The target, ribosomal protein S18-alanine N-acetyltransferase from Myxococcota (possibly a single domain of it): MQISRLTAADHPAVLDIAAEAHTPVEPDELTRDVAHVWVARDTPQEVAGFLLAWAVADEVHLINIATRERLRRRGVGQALMVTLLDFAAQMRARLIVLEVRRSNVAAIRLYRSNGFCAIGVRRGYYSDSGEDAVEMMVTLDPESGEVQPGRDEINLSA

The starting design, a minibinder of 66 residues: MTDEEEIAEVVALFKKALEAQGIPYDPARLGSPDDQVRVMAADLPPEQADALQRRLHRAERRKRKQ

Modelled complex:
């Protein structure tokens, strides 16, 4: 499996993977100035997953990450996260921030294993279900690029 | 304040900052909202531009969904 930057040829696969994951992406989101998109390839011809982030001043915003359903549990999500952390370190970002459904235990676990902590809850955030969003963040040392230790600022077990 | 209202406020603050510096804003040369923000940010002091861009994109991310 190989991680690389999005090319124009990858757009249909990325849109299809996002739709399959129920986290659709509009085509113009892939070409925005702030947008940075990576793809994971199972073979040279098959995109297995993608990550869409925004680079904004000294912050990185993780906007979308998804893996092809049949190719899940093969480390695709983790490989994409490592790529994002390397990118954030390279641009000297202070943090990466995201929202995730409170019920998405698998994604929350993935983020925690990469140093993210819960910093807030946005109640009723997801319009389709009324589900809360958890805000998560990881802090980086802008000089070394190292993930800094953190702790949850909110209790997710209730 | 809704995320939509915060986006509108930040755009207004960009325009006000350009006006205060006597810098003309020409929307006819701009295609996307990203192009407009990029052009406005380039003409402002970096710290001020960065602060407004952080506010804008944080609100936009939250609004995106759902």
């Amino acid at each position: 499996m190989q991680i690389s930057r999005l090319t124009a040829a990858d757009h249909p696969a990325v849109l299809d993977i996002a739709a399959e994951a129920h986290t659709p992406v509009e085509p113009d989101e892939l070409t925005r100035d702030v947008a940075h998109v990576w793809v994971a390839r199972d073979t040279p011809q098959e995109v297995a997953g993608f990550l869409l982030a925004w680079a904004v001043a000294d912050e990185v915003h993780l906007i979308n990450i998804a893996t092809r359903e049949r190719l899940r549990r093969r480390g695709v999500g983790q490989a994409l996260m490592v790529t994002l952390l390397d990118f954030a370190a390279q641009m000297r970002a202070r943090l990466i921030v995201l929202e995730v459904r409170r019920s998405n235990v698998a994604a929350i676990r993935l983020y925690r294993s990469n140093g993210f902590c819960a910093i807030g809850v946005r109640r009723g955030y997801y319009s389709d279900s009324g589900e809360d969003a958890v805000e998560m963040m990881v802090t980086l040392d802008p000089e070394s690029g190292e993930v800094q230790p953190g702790r949850d600022e909110i209790n997710l077990s209730a | 304040m809704t995320d939509e209202e915060e986006i509108a406020e930040v755009v207004a603050l960009f325009k006000k900052a350009l006006e205060a510096q006597g810098i003309p804003y020409d929307p006819a040369r701009l295609g996307s909202p990203d192009d407009q923000v990029r052009v406005m940010a380039a003409d402002l002091p970096p710290e001020q531009a960065d602060a407004l861009q952080r506010r804008l994109h944080r609100a936009e991310r939250r609004k995106r969904k759902q």

The site lay across the target's β-strands and the adjoining loops. Its nonpolar side chains included Val34, Trp54, Val56, Ile63 and Val97, with His61 among them. Around these stood the acids Glu29, Asp33, Asp58, Glu59, Glu99 and Glu135, and the basic Arg32, Arg94 and Arg122. The three-helix binder met this surface mainly with helix 3, while helix 2 reached the target loop bearing Arg32 and Asp33.

None of these binders was made or assayed, and all structures and binding effects are computed. Each mutant was built on the baseline, the best design up to that point, and compared with it.

The first mutant, D50E, lengthened an acid in binder helix 3 that rested against the target's Ala57. Its rank was essentially unchanged. Glu50 made the same contact, so the extra methylene apparently found nothing new to do, and the starting design remained the baseline.

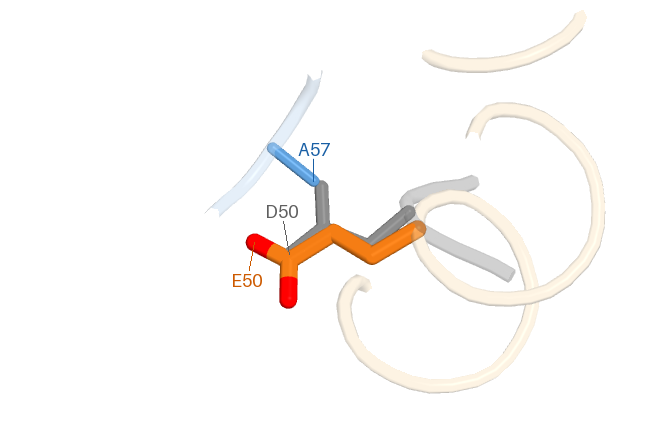
D50E beside target Ala57, with the old side chain in gray, the new one in orange and the target's residues in blue. Each close-up shows one of several predicted models, with close polar atoms joined by dashes; the text goes by what most predictions agree on, which may be fewer bonds.

H57Y replaced a helix 3 histidine that lay against the target's Trp54 and Val56. This mutant ranked higher. Tyr57 kept those contacts and also reached target Val34, while the binder's Asp34 settled against target Asp33 and Val34, and its Lys65 against target Glu99. The larger aromatic ring probably covered the nonpolar patch more fully. H57Y was carried forward into the new baseline.

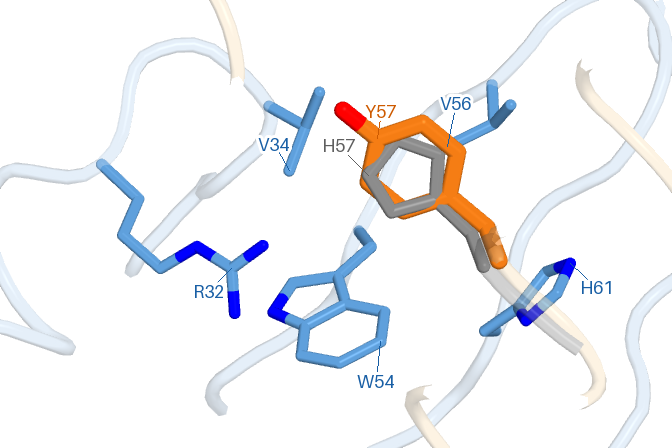
H57Y with target Val34, Trp54 and Val56.

D50I/R62F changed the binder's contact with target Ala57, together with an arginine that lay against target Tyr125 and the like-charged Arg122 and made a backbone hydrogen bond to Tyr125. Predicted affinity fell. Ile50 still touched Ala57, and Phe62 kept the arginine's packing and hydrogen bond while adding target Glu99. Binder Lys65 lost its contact with Glu99, although salt bridges formed from binder Asp3 to target Arg122 and from binder Arg54 to target Glu59. These contacts did not readily explain the decline.

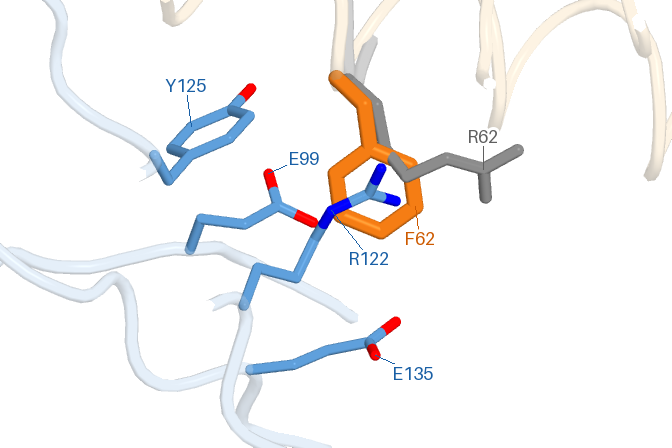
R62F with target Glu99, Arg122 and Tyr125.

In D35E/R61H, the first replacement concerned a helix 2 aspartate close to the target's Asp33. The second removed an arginine that lay against target Trp54, His61, Ile63, Val97 and Glu99, hydrogen-bonded to His61 and formed salt bridges with Glu99 and Glu135. The mutant ranked far lower, and no reliable bound arrangement emerged. A short, mostly neutral histidine would be unlikely to sustain those salt bridges, though D35E may have contributed too.

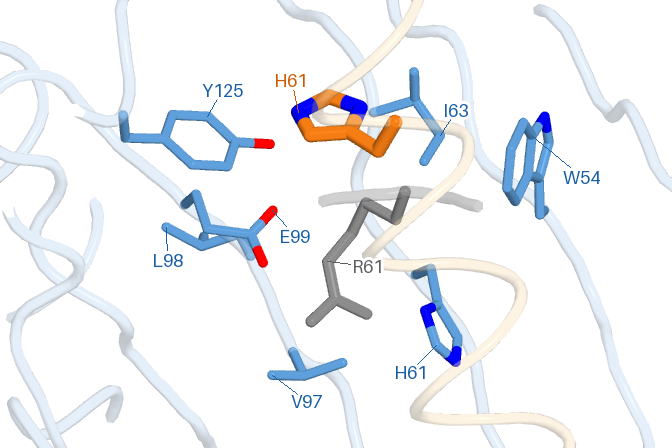
R61H with target Trp54, His61, Ile63 and Glu99.

D34S/Y57K altered both binder residues that touched the target's Val34. Asp34 also formed a salt bridge with target Arg32 and a hydrogen bond to the backbone of target Asp33, and Tyr57 also covered Trp54 and Val56. The predicted effect was strongly negative. Ser34 had no lasting contact with the target, and Lys57 kept Trp54 and Val56 but missed Val34. The binder seemed to have let go of that loop, through either replacement or both.

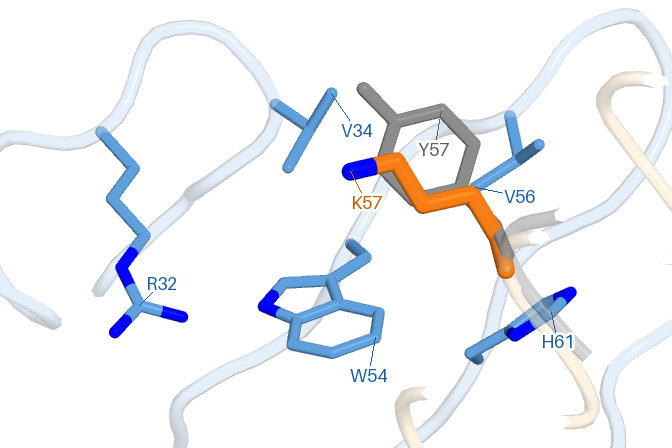
Y57K with target Val34, Trp54 and Val56.

R58F/E60Q took opposite charges out of helix 3. Binder Arg58 paired with target Glu59 and lay on His61, near the like-charged Arg94, while binder Glu60 paired with target Arg32 and touched Trp54. By the model, this mutant was much less likely to bind, and its placement was uncertain. The binder's net charge was preserved, which suggested that the individual pairings mattered more than the total.

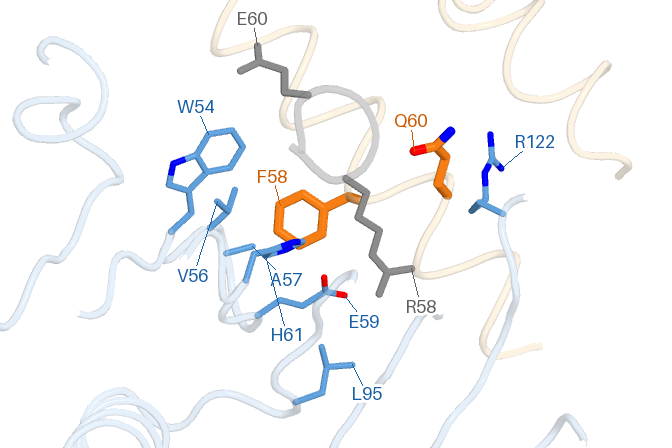
R58F/E60Q with target Trp54, Glu59 and His61.

R61Q/R64V replaced the binder arginine that bridged to target Glu99 and Glu135, along with another that paired with target Glu29 and touched Ile63. Predicted affinity dropped sharply, and the model could not settle on a complex. Neither glutamine nor valine can form a salt bridge, a plausible cause of the loss, but their separate effects were not resolved.

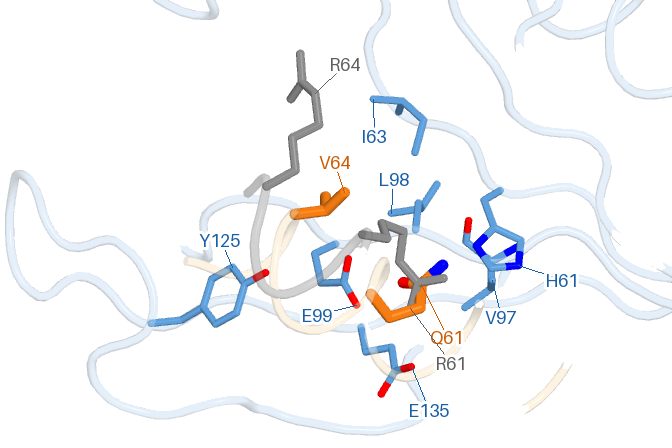
R61Q/R64V laid onto the earlier design's pose, with target His61, Ile63, Glu99 and Glu135.

R61A, on its own, trimmed the arginine spanning target Trp54, His61, Ile63, Val97 and the nearby glutamates to a methyl group. The mutant ranked worse. Ala61 still touched Trp54 and His61, but the other packing, the hydrogen bond and the salt bridges were gone. A new hydrogen bond from binder Arg64 to the backbone of target Pro24 did not make up for them. Arginine probably suited this spot because its long stem could lie over nonpolar groups while its charged tip reached the acids.

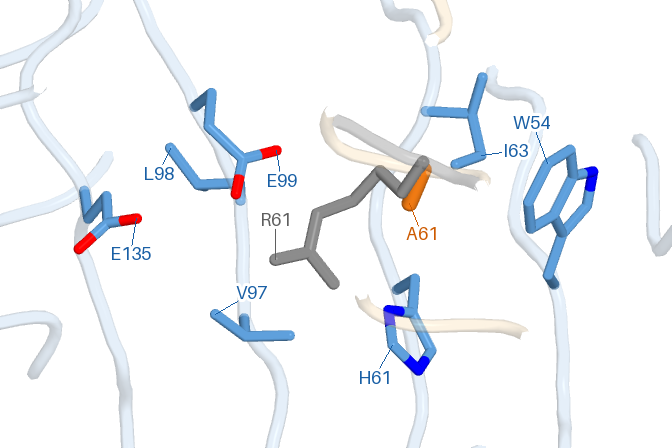
R61A with target Trp54, His61, Glu99 and Glu135.

D35Y/E60W put aromatic rings in place of the binder acid near target Asp33 and the one that paired with target Arg32 and touched Trp54. It ranked far worse. Tyr35 found no steady partner, and Trp60 touched Trp54 without the salt bridge. Binder Asp34 also lost its salt bridge to Arg32 and its hold on Asp33. Target Arg32 was thus left without its acidic partners, a likely cost even though the repulsion at binder position 35 had been removed.

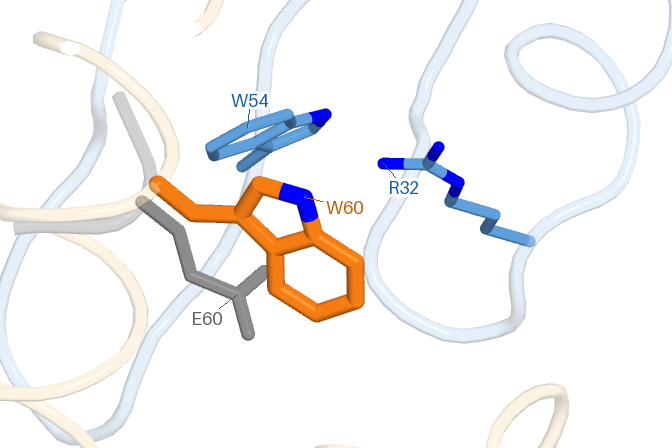
E60W with target Arg32 and Trp54.

R58Y/R62M/R64Q exchanged the helix 3 arginines that faced, respectively, target Glu59 and His61, Arg122 and Tyr125, and Glu29 and Ile63. The predicted effect was large and negative, with no dependable pose to inspect. Giving up the salt bridges to Glu59 and Glu29 may have outweighed any relief of repulsion near target Arg94 and Arg122.

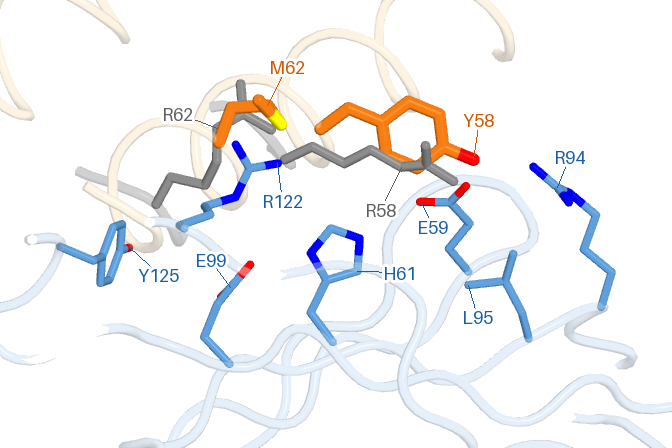
R58Y/R62M laid onto the earlier design's pose, with target Glu59, His61, Arg122 and Tyr125.

D34G/R61L/K65R changed the binder's partner for target Arg32, its arginine beside target Glu99 and Glu135, and a lysine that touched Glu99 and hydrogen-bonded to the backbone of target Ile63 and Glu99. The mutant ranked much lower and could not be placed with confidence. Glycine and leucine each removed a charged partner, which could account for the result and left the milder K65R impossible to judge.

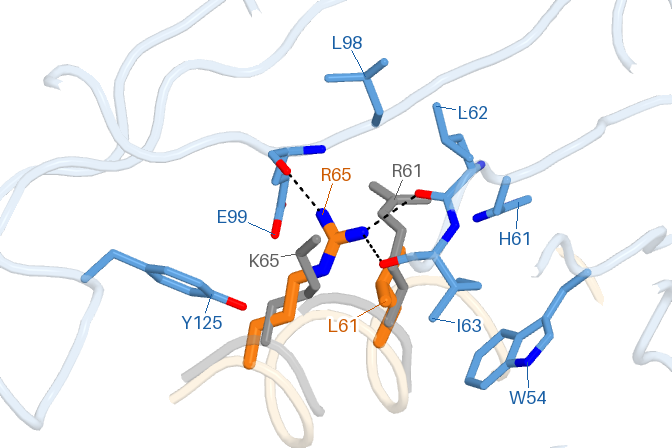
R61L/K65R with target Trp54, His61, Ile63 and Glu99.

D35E/Q53Y/R58M involved the binder aspartate near target Asp33, a glutamine that only grazed target Val56, and the arginine paired with target Glu59. Predicted affinity fell steeply. Glu35 remained near the like charge, Tyr53 still only grazed Val56, and Met58 scarcely reached target His61. Binder Arg62 gained a salt bridge to target Glu135, but the lost pairing with Glu59 was the most evident liability.

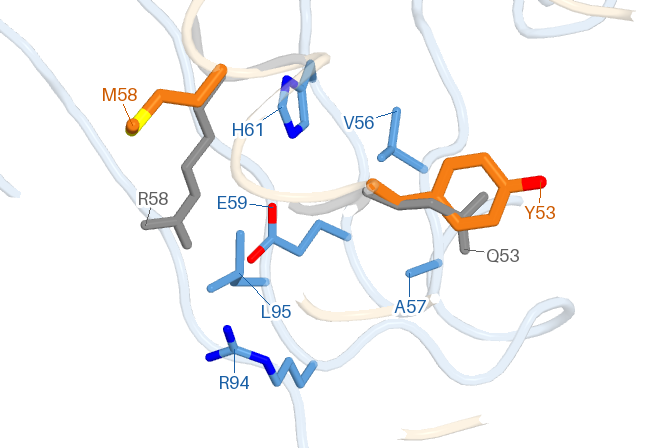
Q53Y/R58M with target Val56, Glu59 and His61.

R58Y, now alone, replaced the binder arginine that paired with target Glu59 and rested on His61. The model made this mutant far less likely to bind. Tyr58 still lay on His61, but the salt bridge was gone. The disturbance also spread along helix 3: Arg61 left target Val97, and Arg62 lost its packing on target Arg122 and its hydrogen bond to Tyr125. Arg58 therefore appeared to help seat the helix, and its loss may have contributed to the earlier declines of mutants lacking it.

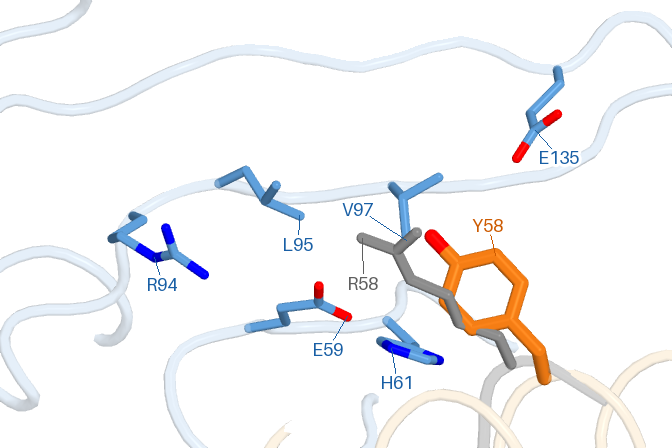
R58Y with target Glu59, His61 and Arg94.

D34N/R58K/R61F altered the binder residues that formed salt bridges with target Arg32, with Glu59, and with Glu99 and Glu135. It ranked far below the baseline, without a trustworthy pose. Lysine kept the charge at position 58, but with neutral residues at 34 and 61, the result could not show whether it was an adequate substitute.

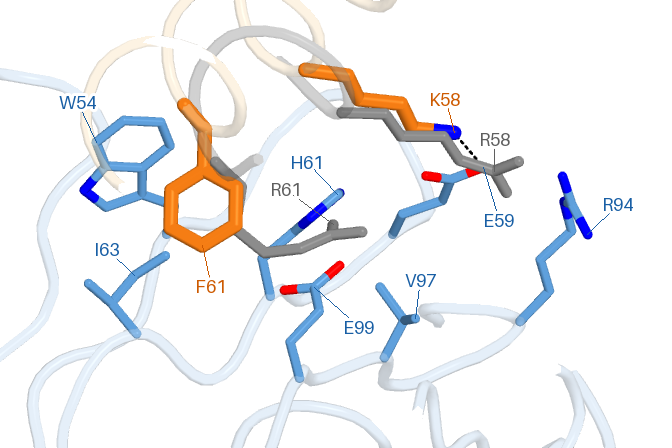
R58K/R61F with target Trp54, Glu59, His61 and Glu99.

R54M/Y57W/R61F made the contact face of helix 3 more hydrophobic. Binder Arg54 had paired with target Asp58 and touched Glu59, Tyr57 had covered the patch around target Trp54, and Arg61 had reached target Glu99 and Glu135. The predicted effect was heavily negative, and the bound arrangement was again uncertain. Nonpolar bulk seemed a poor trade for charge among these acids, although the tryptophan could not be assessed separately.

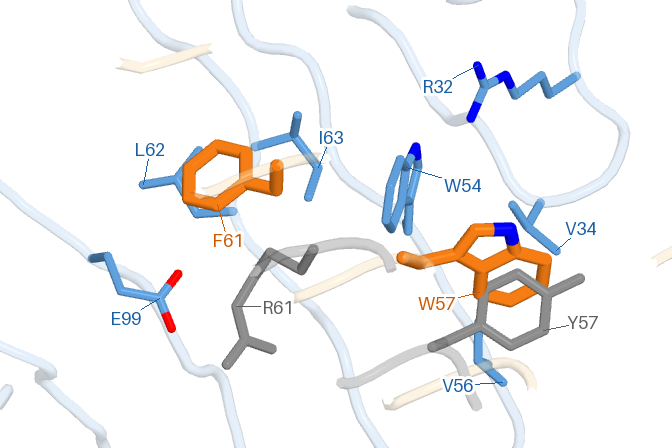
Y57W/R61F with target Val34, Trp54, Val56 and Glu99.

D34Y/R54N/R58S placed neutral polar groups where the binder had salt bridges to target Arg32, Asp58 and Glu59. This mutant ranked much worse. Tyr34 hydrogen-bonded to Arg32 and Asn54 to Asp58, while Ser58 only brushed target Glu59 and His61, and binder Arg61 came away from target Trp54. Neutral hydrogen bonds apparently did not compensate for the ion pairs, at least with position 58 also shortened.

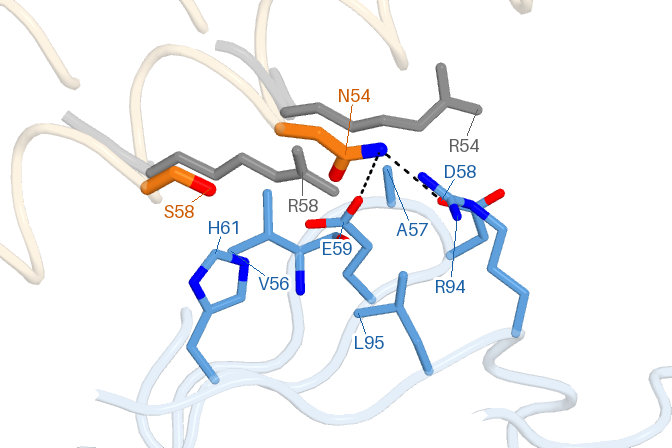
R54N/R58S with target Asp58, Glu59 and His61.

P33L/D50E combined the replacement of a helix 2 proline, which had no steady target contact, with the longer acid beside target Ala57. Predicted affinity rose. Leu33 made no steady contact either, and Glu50 touched Ala57 as the aspartate had, so the contacts offered no explanation. D50E had been neutral in the starting design, which hinted at an effect of P33L on the backbone next to binder Asp34, but P33L was never examined alone. Both replacements entered the baseline.

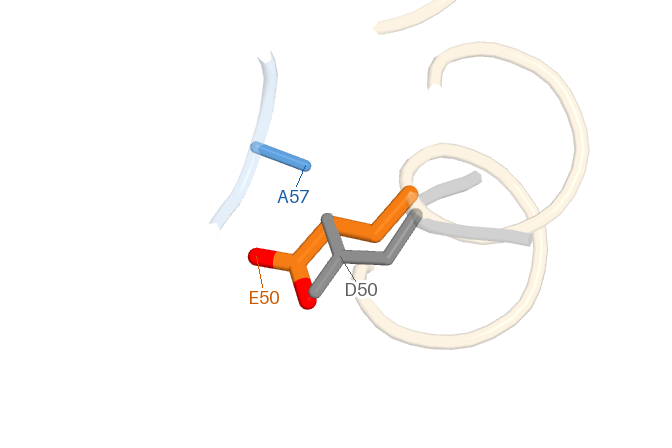
D50E beside target Ala57.

L13E/F14M/Q21R changed residues of binder helix 1, none of which consistently touched the target. The mutant ranked better. The new side chains also stayed clear of the target, and the only new interface feature was the approach of binder Asp34 to the like-charged target Asp33, which would not explain a gain. An indirect effect on the binder's fold or surface charge was possible. The replacements were carried forward together.

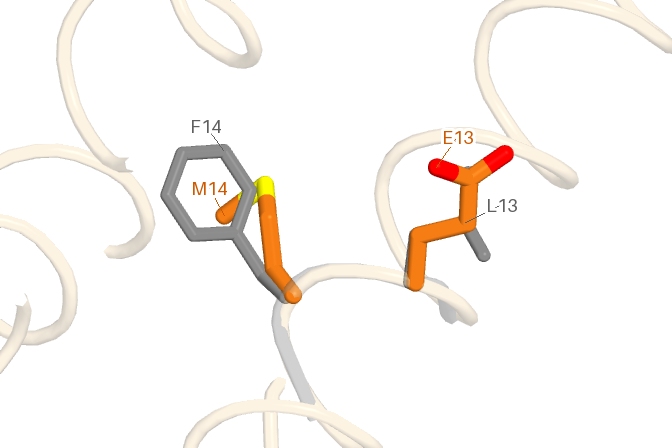
L13E/F14M, with no target residue close enough to be drawn.

Q66L replaced the binder's C-terminal glutamine, which lay against target Tyr125 and was hydrogen-bonded to Ser127 through the backbone. The predicted effect was about neutral. Leu66 only brushed target Thr23, Pro24, Tyr125 and Tyr126. The bonds to Ser127 disappeared, as did those from binder Lys65 to the target backbone, suggesting that these terminal contacts contributed little or were offset. The baseline kept Gln66.

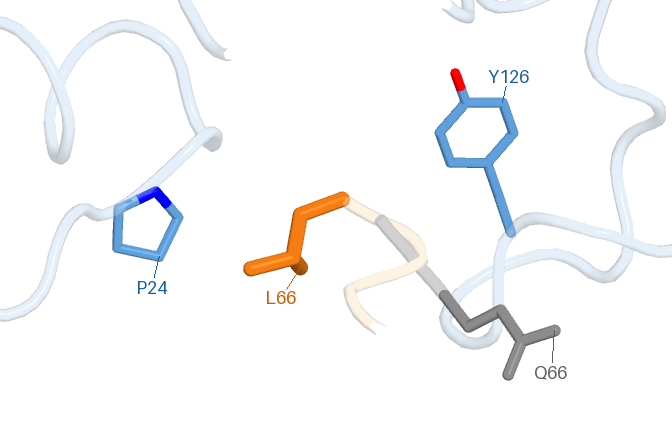
Q66L with target Pro24 and Tyr126, the old binder laid onto the new pose.

The best design overall was thus L13E/F14M/Q21R/P33L/D50E/H57Y. It ranked far higher than the starting design, and its interface was predicted with confidence.

Its sequence was: MTDEEEIAEVVAEMKKALEARGIPYDPARLGSLDDQVRVMAADLPPEQAEALQRRLYRAERRKRKQ

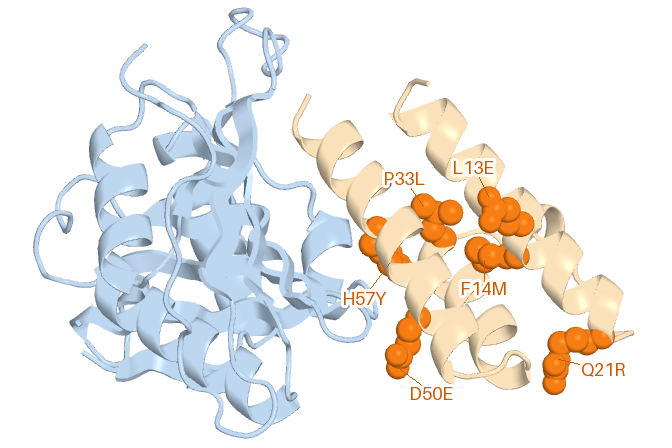
The final complex, with the target in pale blue, the binder in pale orange and the side chains that differ from the start as orange spheres.

The predictions favored a binder whose helix 3 set an aromatic ring and well-placed arginines against the target's strands. The clearest evidence came from single replacements. Binder position 57 preferred tyrosine to histidine over target Val34, Trp54 and Val56. Position 58 favored arginine, paired with target Glu59, and position 61 favored arginine lying across target Trp54, His61, Ile63 and Val97 to reach Glu99 and Glu135. On the weaker evidence of combined replacements, the model also favored acids at binder positions 34 and 60 for target Arg32, and arginines at 54 and 64 for target Asp58 and Glu29. Position 50 accepted either acid, position 66 tolerated leucine, and changes outside the interface could help for reasons the contacts did not reveal. The thing to avoid was trading the salt bridges for neutral or hydrophobic side chains, since every mutant that did so was predicted to bind less well.